# Designing an antibody Fv against a Hyphomicrobiales prophage regulatory protein

This site on a prophage regulatory protein from Hyphomicrobiales was built from short helical stretches and loops, with many small or nonpolar side chains and little charge. The chemical problem was to cover that surface without leaving polar groups buried and unpaired. All structures and binding outcomes here were computed, not measured.

Target: MHTGAANDNFPERLLKLREVRAITSLGTSTIYRRMSVGTFPKPLVLSDACVRWKESTVLAWISALPVAA

Starting Fv: VH: QVQLQQPGAEVVKPGASVRLSCKASGYIFTDYYMNWVKQRPGQGLEWIGNIDPLYGTTNHNEKFKSKATLTADTSSSTAYMQLSSLTSDDSAVYYCARNMPGILFFDYWGQGTTLTVSS VL: DVQMTQSPASLSVSVGETVTITCRASENIDGYLAWYQQKQGKSPQLLVYAASKLAAGVPSRFSGSGSGTQYSLKINSLQSEDFGSYYCQHSLGLPVTFGSGTKLEIK

This is the structural model for those sequences.
């Protein structure tokens, strides 16, 4: 029996803007400008002043970017 | 199973207005921008604009800015496009399309509404 | 606005042949290019995004390539279900624009 398989045990992480900037190397103004036109993933709204990004969504966005030839 | 449901056809008279609908299901409607695309017979595809259904923020192709008004109703998960001052040039198939998260590549499309503007 | 020039406008081919469709952008789009297939009477369907990445469920006989301003869609060993129209689209920024299309017909 296969025990210890980890494929179902990945917790979803919610990222603050600082963490999104670190992962993407984008600045704050670039992230918000892109969101306003649909070229960066939208965050979850926890409260009026509190937003978080799902890590899985940000990583999927990175994976969808063009790759240099 | 993401679905974008559009009525099949609309017939309207010149000078009138029409409101086209796009009902979304199978995903969280407010998480994605909704896009609208025009296709006339024998012509290519033209992007009209998009809307963020959560906040009502819109972006338009300048060509359509005075022609198309984009709205969304989050309670019914339905996006709308109103086309005003209709002429025969507005006769086309109109698609709604959802883009991939954060990238303007359209991964799901409605079936299209055929708009006919005739007297 | 970025203009997309697509060629050929139409192509008549037999099942089993290999076809290449090209798309040129009026400025560098940095690989922000998609290909769509539209079968007659149907809505477009995403085939390729980010120049070379296959959308889910798309057969491996389809491939996209290119960089800068010049991009290609290749269909190896054409199947009967591949006939229809093909469109490129850039997404570098707004407005997004489409090529004029390539109609792929059975010979």
């Amino acid at each position: 029996m296969h025990t210890g398989a980890a494929n179902d045990n990945f917790p979803e992480r919610l990222l603050k803007l600082r963490e999104v900037r670190a992962i993407t190397s984008l600045g704050t103004s670039t992230i918000y400008r892109r969101m306003s036109v649909g070229t960066f993933p939208k965050p979850l709204v926890l409260s009026d002043a509190c937003v978080r990004w799902k890590e899985s969504t940000v990583l999927a966005w990175i994976s969808a970017l063009p790759v240099a030839a | 199973q993401v679905q974008l449901q559009q009525p099949g056809a609309e017939v309207v008279k010149p000078g009138a207005s029409v409101r086209l609908s796009c009902k979304a299901s199978g995903y969280i409607f407010t998480d994605y921008y909704m896009n609208w695309v025009k296709q006339r017979p024998g012509q290519g595809l033209e992007w009209i604009g998009n809307i963020d259904p959560l906040y009502g923020t819109t972006n338009h192709n300048e060509k359509f800015k005075s022609k198309a008004t984009l709205t969304a109703d989050t309670s019914s998960s339905t996006a709308y496009m109103q086309l005003s001052s209709l002429t025969s040039d507005d006769s086309a198939v109109y698609y709604c399309a959802r883009n991939m998260p954060g990238i303007l590549f359209f991964d799901y499309w409605g079936q299209g509404t055929t708009l006919t503007v005739s007297s | 606005d970025v203009q997309m020039t697509q060629s050929p406008a139409s192509l008549s081919v037999s099942v089993g042949e290999t076809v290449t469709i090209t798309c040129r952008a009026s400025e560098n789009i940095d690989g922000y290019l998609a290909w769509y297939q539209q079968k007659q009477g149907k809505s477009p369907q995403l085939l390729v995004y980010a120049a070379s990445k296959l959308a889910a469920g798309v057969p491996s006989r389809f491939s996209g390539s290119g960089s800068g301003t010049q991009y290609s869609l290749k269909i190896n060993s054409l199947q009967s279900e591949d006939f229809g129209s093909y469109y490129c689209q850039h997404s570098l920024g707004l407005p997004v624009t489409f090529g004029s299309g390539t109609k792929l017909e059975i010979k």

Numbering runs sequentially along each chain, not by an antibody scheme. Binder residues are marked VH or VL, and unmarked residues belong to the target. Each round was compared with the parent sequence, the best design up to that point.

## The heavy-chain loops

Round 1 made the change VH N59F in CDR-H2, where asparagine had hydrogen-bonded to the S36 backbone and packed against V37. According to the structural model, it increased binding, and it was carried forward. The phenylalanine made no consistent contact, so local chemistry did not explain the gain. The Fv shifted, forming a salt bridge from VH D31 to K54 and packing against P41 and A64, while losing hydrogen bonds to M35, S36 and K42.

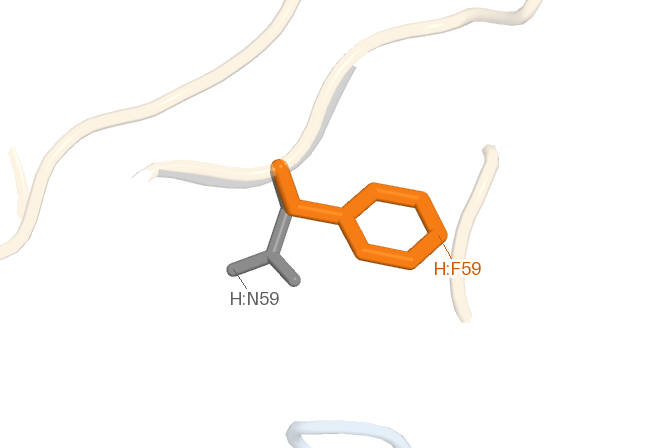
VH N59F, with the old binder overlaid on the new pose; close-ups show old side chains in gray, new ones in orange and any nearby target residues in blue. These views use one predicted model apiece and draw its polar contacts as dashes; a bond that most other predictions lack is treated as absent in the text.

Round 2 combined VH L54I + Y55V + T57S with VL L92F. VH Y55 had hydrogen-bonded to the V45 backbone, while the others had only grazed L44, K42 and T39, respectively. The variant showed much poorer predicted binding and was dropped. VH V55 and VL F92 had no stable contacts, and another shift in pose undid the contacts gained in round 1. Losing the tyrosine's hydrogen bond may have contributed.

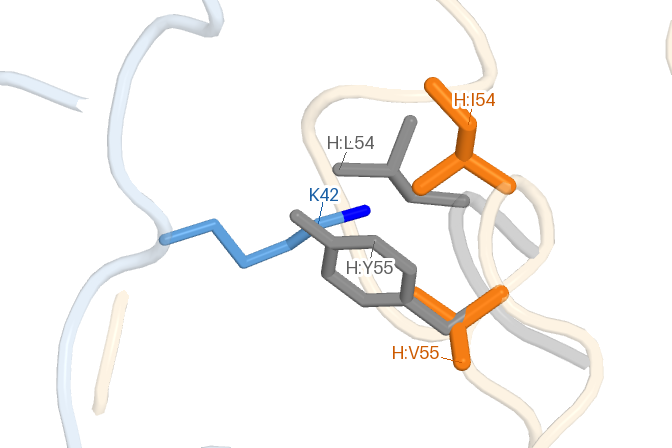
VH Y55V + L54I near K42, with the old binder overlaid on the new pose.

Round 3 tested VH Y33W + I103F. The CDR-H1 tyrosine had brushed K42, and the CDR-H3 isoleucine had packed against W61 and A64. This pair was predicted to bind more tightly and was kept. VH W33 lay across S36, V37 and G38, while VH F103 extended its packing to L65 and formed a backbone hydrogen bond with G38. The larger rings probably covered these surfaces more fully. The pose also moved: round 1's new contacts gave way to a salt bridge from VH D52 to K42, a hydrogen bond from the VH T30 backbone to K42, and packing of VH F59 on V37.

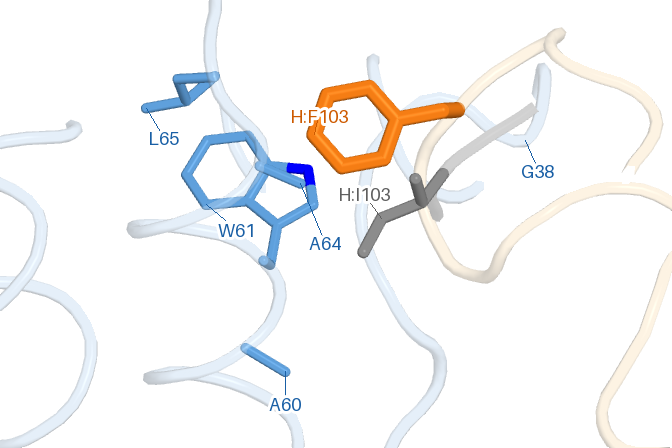
VH I103F among G38, W61, A64 and L65.

Round 4 introduced VH T57K + M100R, at positions that had only skimmed S36 and A64, respectively. In the model, these changes increased binding, and both were retained. VH K57 hydrogen-bonded to the S36 backbone, although VH R100 stayed peripheral and VL K53 lost its packing on A64. Lysine was the likelier contributor, since its long side chain could bring a donor to a carbonyl near the helix end.

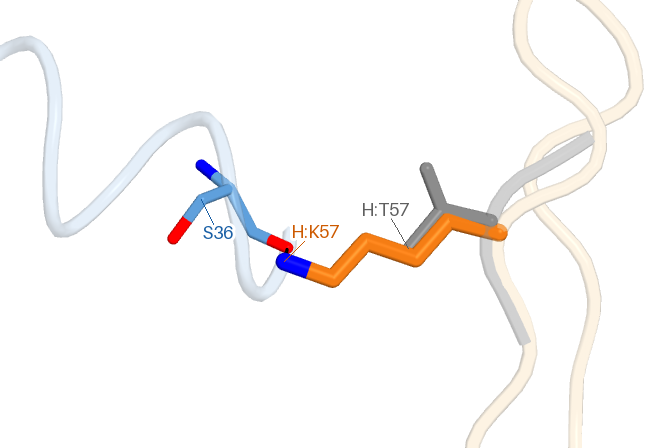
VH T57K beside S36.

## CDR-H3 and the light chain

Round 5 tried VH F59Y + R100Y + G102L + L104I. In that order, the old residues had packed on V37, grazed A64, hydrogen-bonded through the backbone to W61 and packed on T39. The variant showed far poorer predicted binding and was discarded. No reliable pose emerged. Leucine may have crowded the space that glycine left beside W61, but the changes could not be separated.

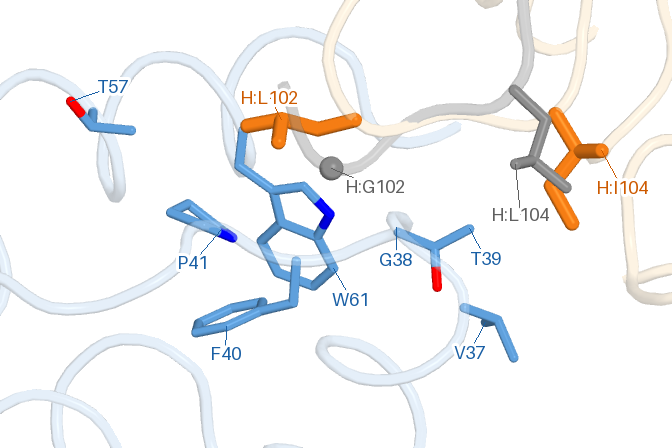
VH G102L + L104I, with V37 through P41, T57 and W61.

Round 6 joined VH N99S + P101E with VL A50S + A55E. VH P101 had lightly touched P41 and W61, VL A50 had packed on P66, and the other two had made no lasting contact. The combination was predicted to bind more tightly and became the parent sequence. VL S50 kept the P66 packing and added a hydrogen bond to the A64 backbone, while VH E101 packed on P41. VH S99 and VL E55 remained out of contact. Elsewhere, VH L54 settled against K42 and VL K53 returned to A64. Serine plausibly helped by supplying a donor with little extra bulk.

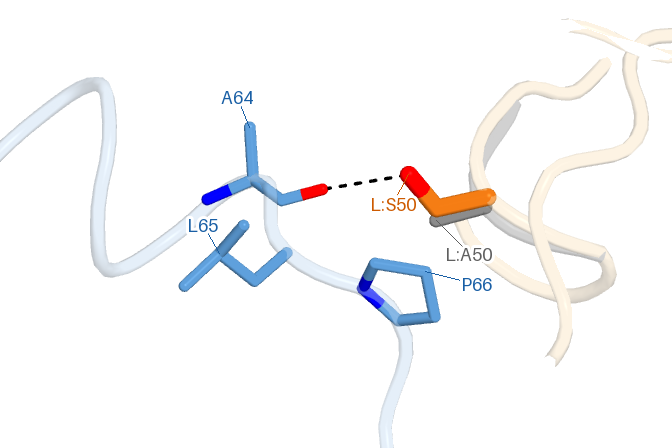
VL A50S beside A64, L65 and P66.

Round 7 paired VH L104S with VL G31F. The leucine had packed on T39, and the CDR-L1 glycine had barely reached P66. By the model's estimate, the pair decreased binding, so it was set aside. VL F31 packed on P66, A68 and A69, but VH S104 nearly lost T39. New contact with the target's tail apparently could not compensate for the lost leucine packing.

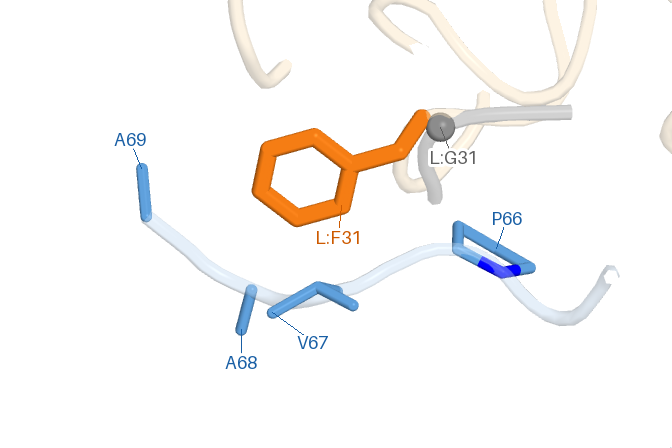
VL G31F along P66, V67, A68 and A69.

Round 8 tested VH F103Y with VL Y32I. The phenylalanine had bonded to G38 and packed on W61, A64 and L65, while the CDR-L1 tyrosine had rested on P66. This variant showed poorer computed binding and was not kept. VH Y103 retained the G38 bond and added hydrogen bonds to the W61 and L65 backbones, but lost its L65 packing. VL I32 still packed on P66. Burying a hydroxyl may have cost more than it returned, or isoleucine may have matched proline less well than an aromatic face did.

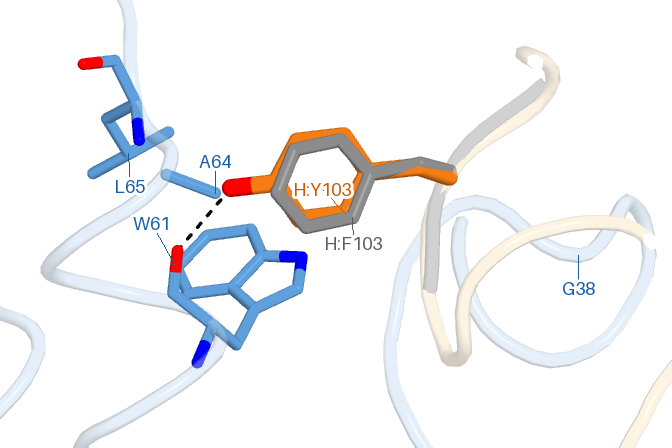
VH F103Y among G38, W61, A64 and L65.

Round 9 made VL G31E + S50R. The glycine had grazed P66, and the CDR-L2 serine had packed there while bonding to A64. The pair was predicted to bind much more loosely and was dropped. The model could not place the Fv with confidence. Long, charged side chains were probably hard to accommodate beside this nonpolar stretch.

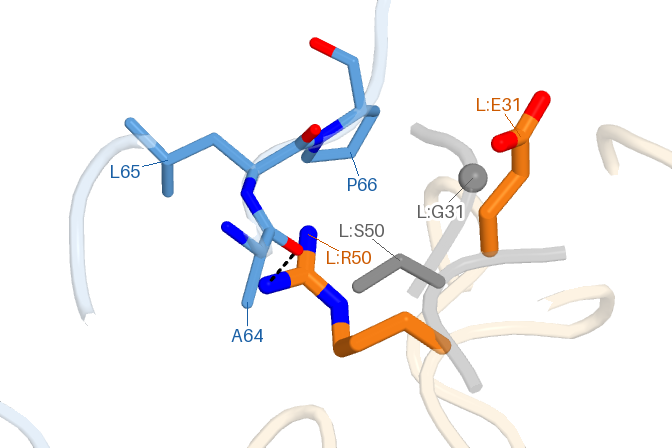
VL S50R + G31E near A64, L65 and P66.

## Around K42, V37 and P66

Round 10 combined VH D52W + L54W + E101H with VL Y32E. VH D52 had formed the K42 salt bridge, VH L54 had packed on K42, VH E101 on P41 and VL Y32 on P66. According to the model, these changes sharply decreased binding, and none was retained. The pose was uncertain. Replacing the lysine's charged partner with bulk and putting a charge against P66 were both plausible causes.

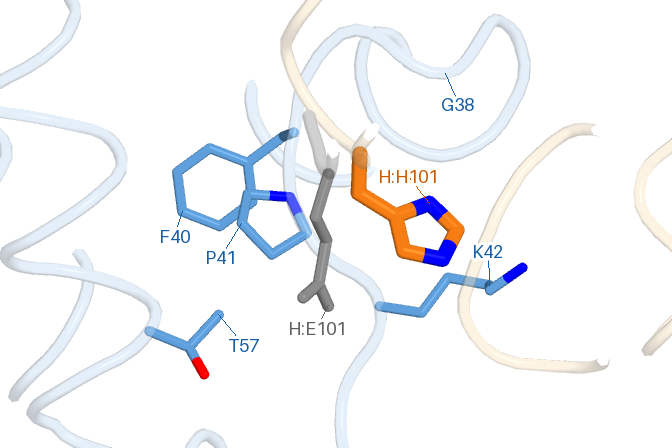
VH E101H near G38, F40, P41, K42 and T57, with the variant overlaid on the parent's pose.

Round 11 tried VH F59L with VL Y32P, replacing rings that had packed on V37 and P66, respectively. The variant showed much poorer predicted binding and was discarded. VH L59 still met V37, but VH W33 no longer did, and VL P32 scarcely reached P66. Both patches probably suffered from thinner coverage, and proline may also have distorted CDR-L1.

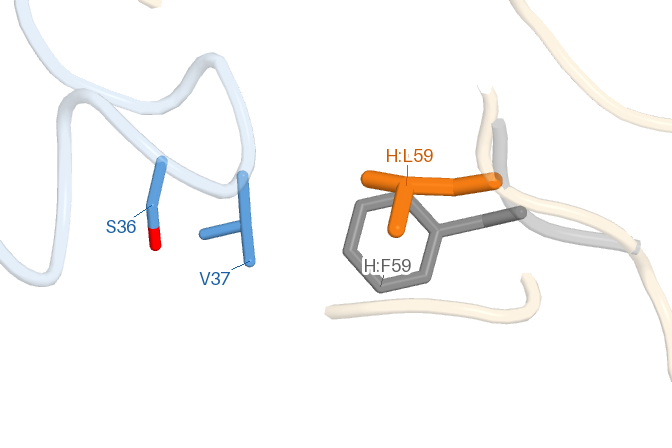
VH F59L beside S36 and V37.

Round 12 made VL G31V + S50E, where glycine had skimmed P66 and serine had engaged A64 and P66. This pair was predicted to bind far more loosely and was set aside. No dependable pose was found. Together with round 9, this suggested that VL position 50 had little room for a long side chain of either charge, although VL G31 changed both times.

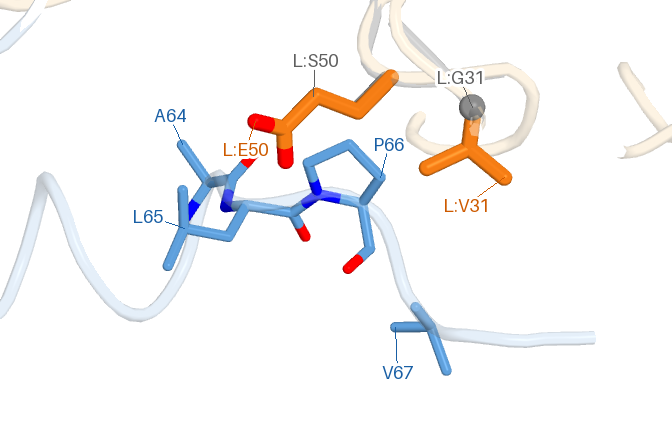
VL S50E + G31V near A64 through V67, with the variant overlaid on the parent's pose.

Round 13 tested VH D52Y alone, replacing the aspartate that had packed against K42 and paired with its charge. In the model, the change decreased binding, so aspartate stayed. Tyrosine still packed on K42, but the salt bridge disappeared, as did the K42 contacts of VH T30 and VH L54 and the packing of VH W33 on S36. The small acid probably helped organize its neighbors around the lysine.

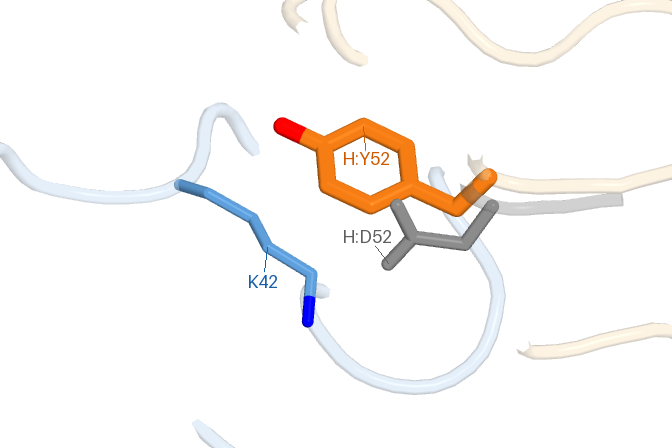
VH D52Y beside K42.

Round 14 paired VH G102H with VL D30N. The glycine backbone had hydrogen-bonded to W61, and the aspartate had barely met P66. The variant showed far poorer computed binding and was dropped. VH H102 packed on F40, P41 and W61 but lost the hydrogen bond, while VL N30 remained marginal. VH D52 and VH L54 lost their packing on K42, and VH E101 lost P41. As in round 5, a side chain at VH position 102 may have prevented a close approach.

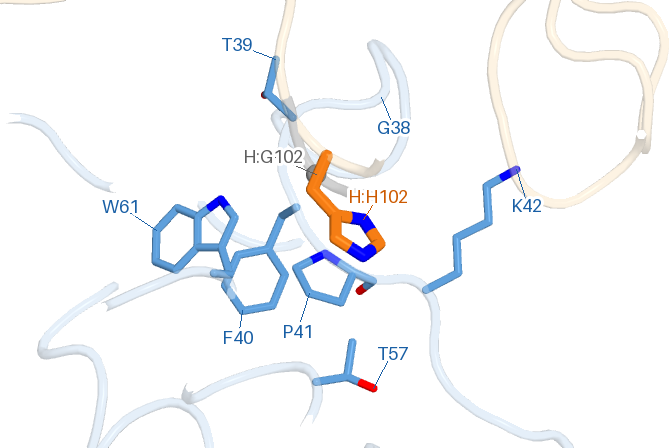
VH G102H among G38 through K42, T57 and W61.

Round 15 made VH K57E, replacing the lysine that had hydrogen-bonded to the S36 backbone. This variant was predicted to bind much more loosely, and lysine was retained. No confident pose formed. Glutamate could not donate that hydrogen bond, and its negative charge was probably unwelcome near a backbone carbonyl.

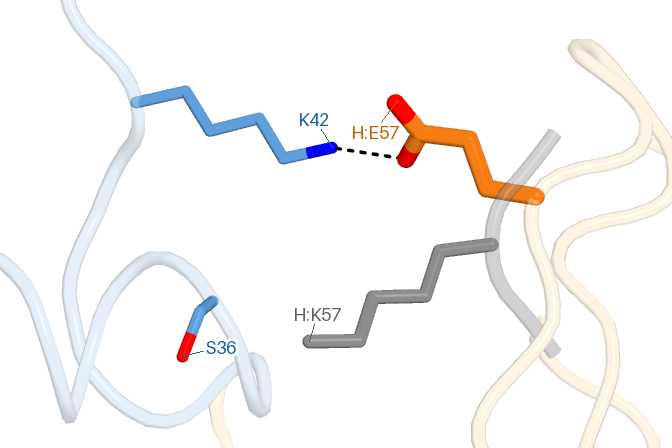
VH K57E with S36 and K42.

## The whole interface

The best design was the one from round 6, carrying VH Y33W + T57K + N59F + N99S + M100R + P101E + I103F and VL A50S + A55E. Its modelled interface was confident, and its predicted binding was far better than that of the starting Fv.

Final Fv: VH: QVQLQQPGAEVVKPGASVRLSCKASGYIFTDYWMNWVKQRPGQGLEWIGNIDPLYGKTFHNEKFKSKATLTADTSSSTAYMQLSSLTSDDSAVYYCARSREGFLFFDYWGQGTTLTVSS VL: DVQMTQSPASLSVSVGETVTITCRASENIDGYLAWYQQKQGKSPQLLVYSASKLEAGVPSRFSGSGSGTQYSLKINSLQSEDFGSYYCQHSLGLPVTFGSGTKLEIK

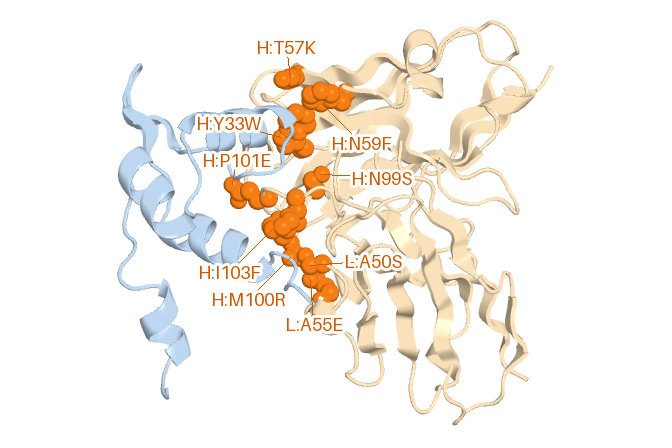
The final complex, with the target in pale blue, the binder in pale orange and side chains that differ from the start as orange spheres.

The predictions favored aromatic cover over the target's small and nonpolar residues: VH W33 and VH F59 around V37, VH F103 against W61, A64 and L65, and VL Y32 on P66, with VH L104 covering T39. They favored a small acid at VH 52 for K42, and donors for exposed backbone, namely lysine at VH 57 for S36, serine at VL 50 for A64 and VL K53 for S63 and L65.

The clearest things to avoid, each tested alone, were an acid at VH 57 and replacing the VH D52 salt bridge with an aromatic ring. On the less certain evidence of combined changes, the predictions also favored keeping glycine at VH 102, avoiding long charged side chains at VL 50, and preserving existing nonpolar packing over adding hydrogen bonds or reaching for the target's tail.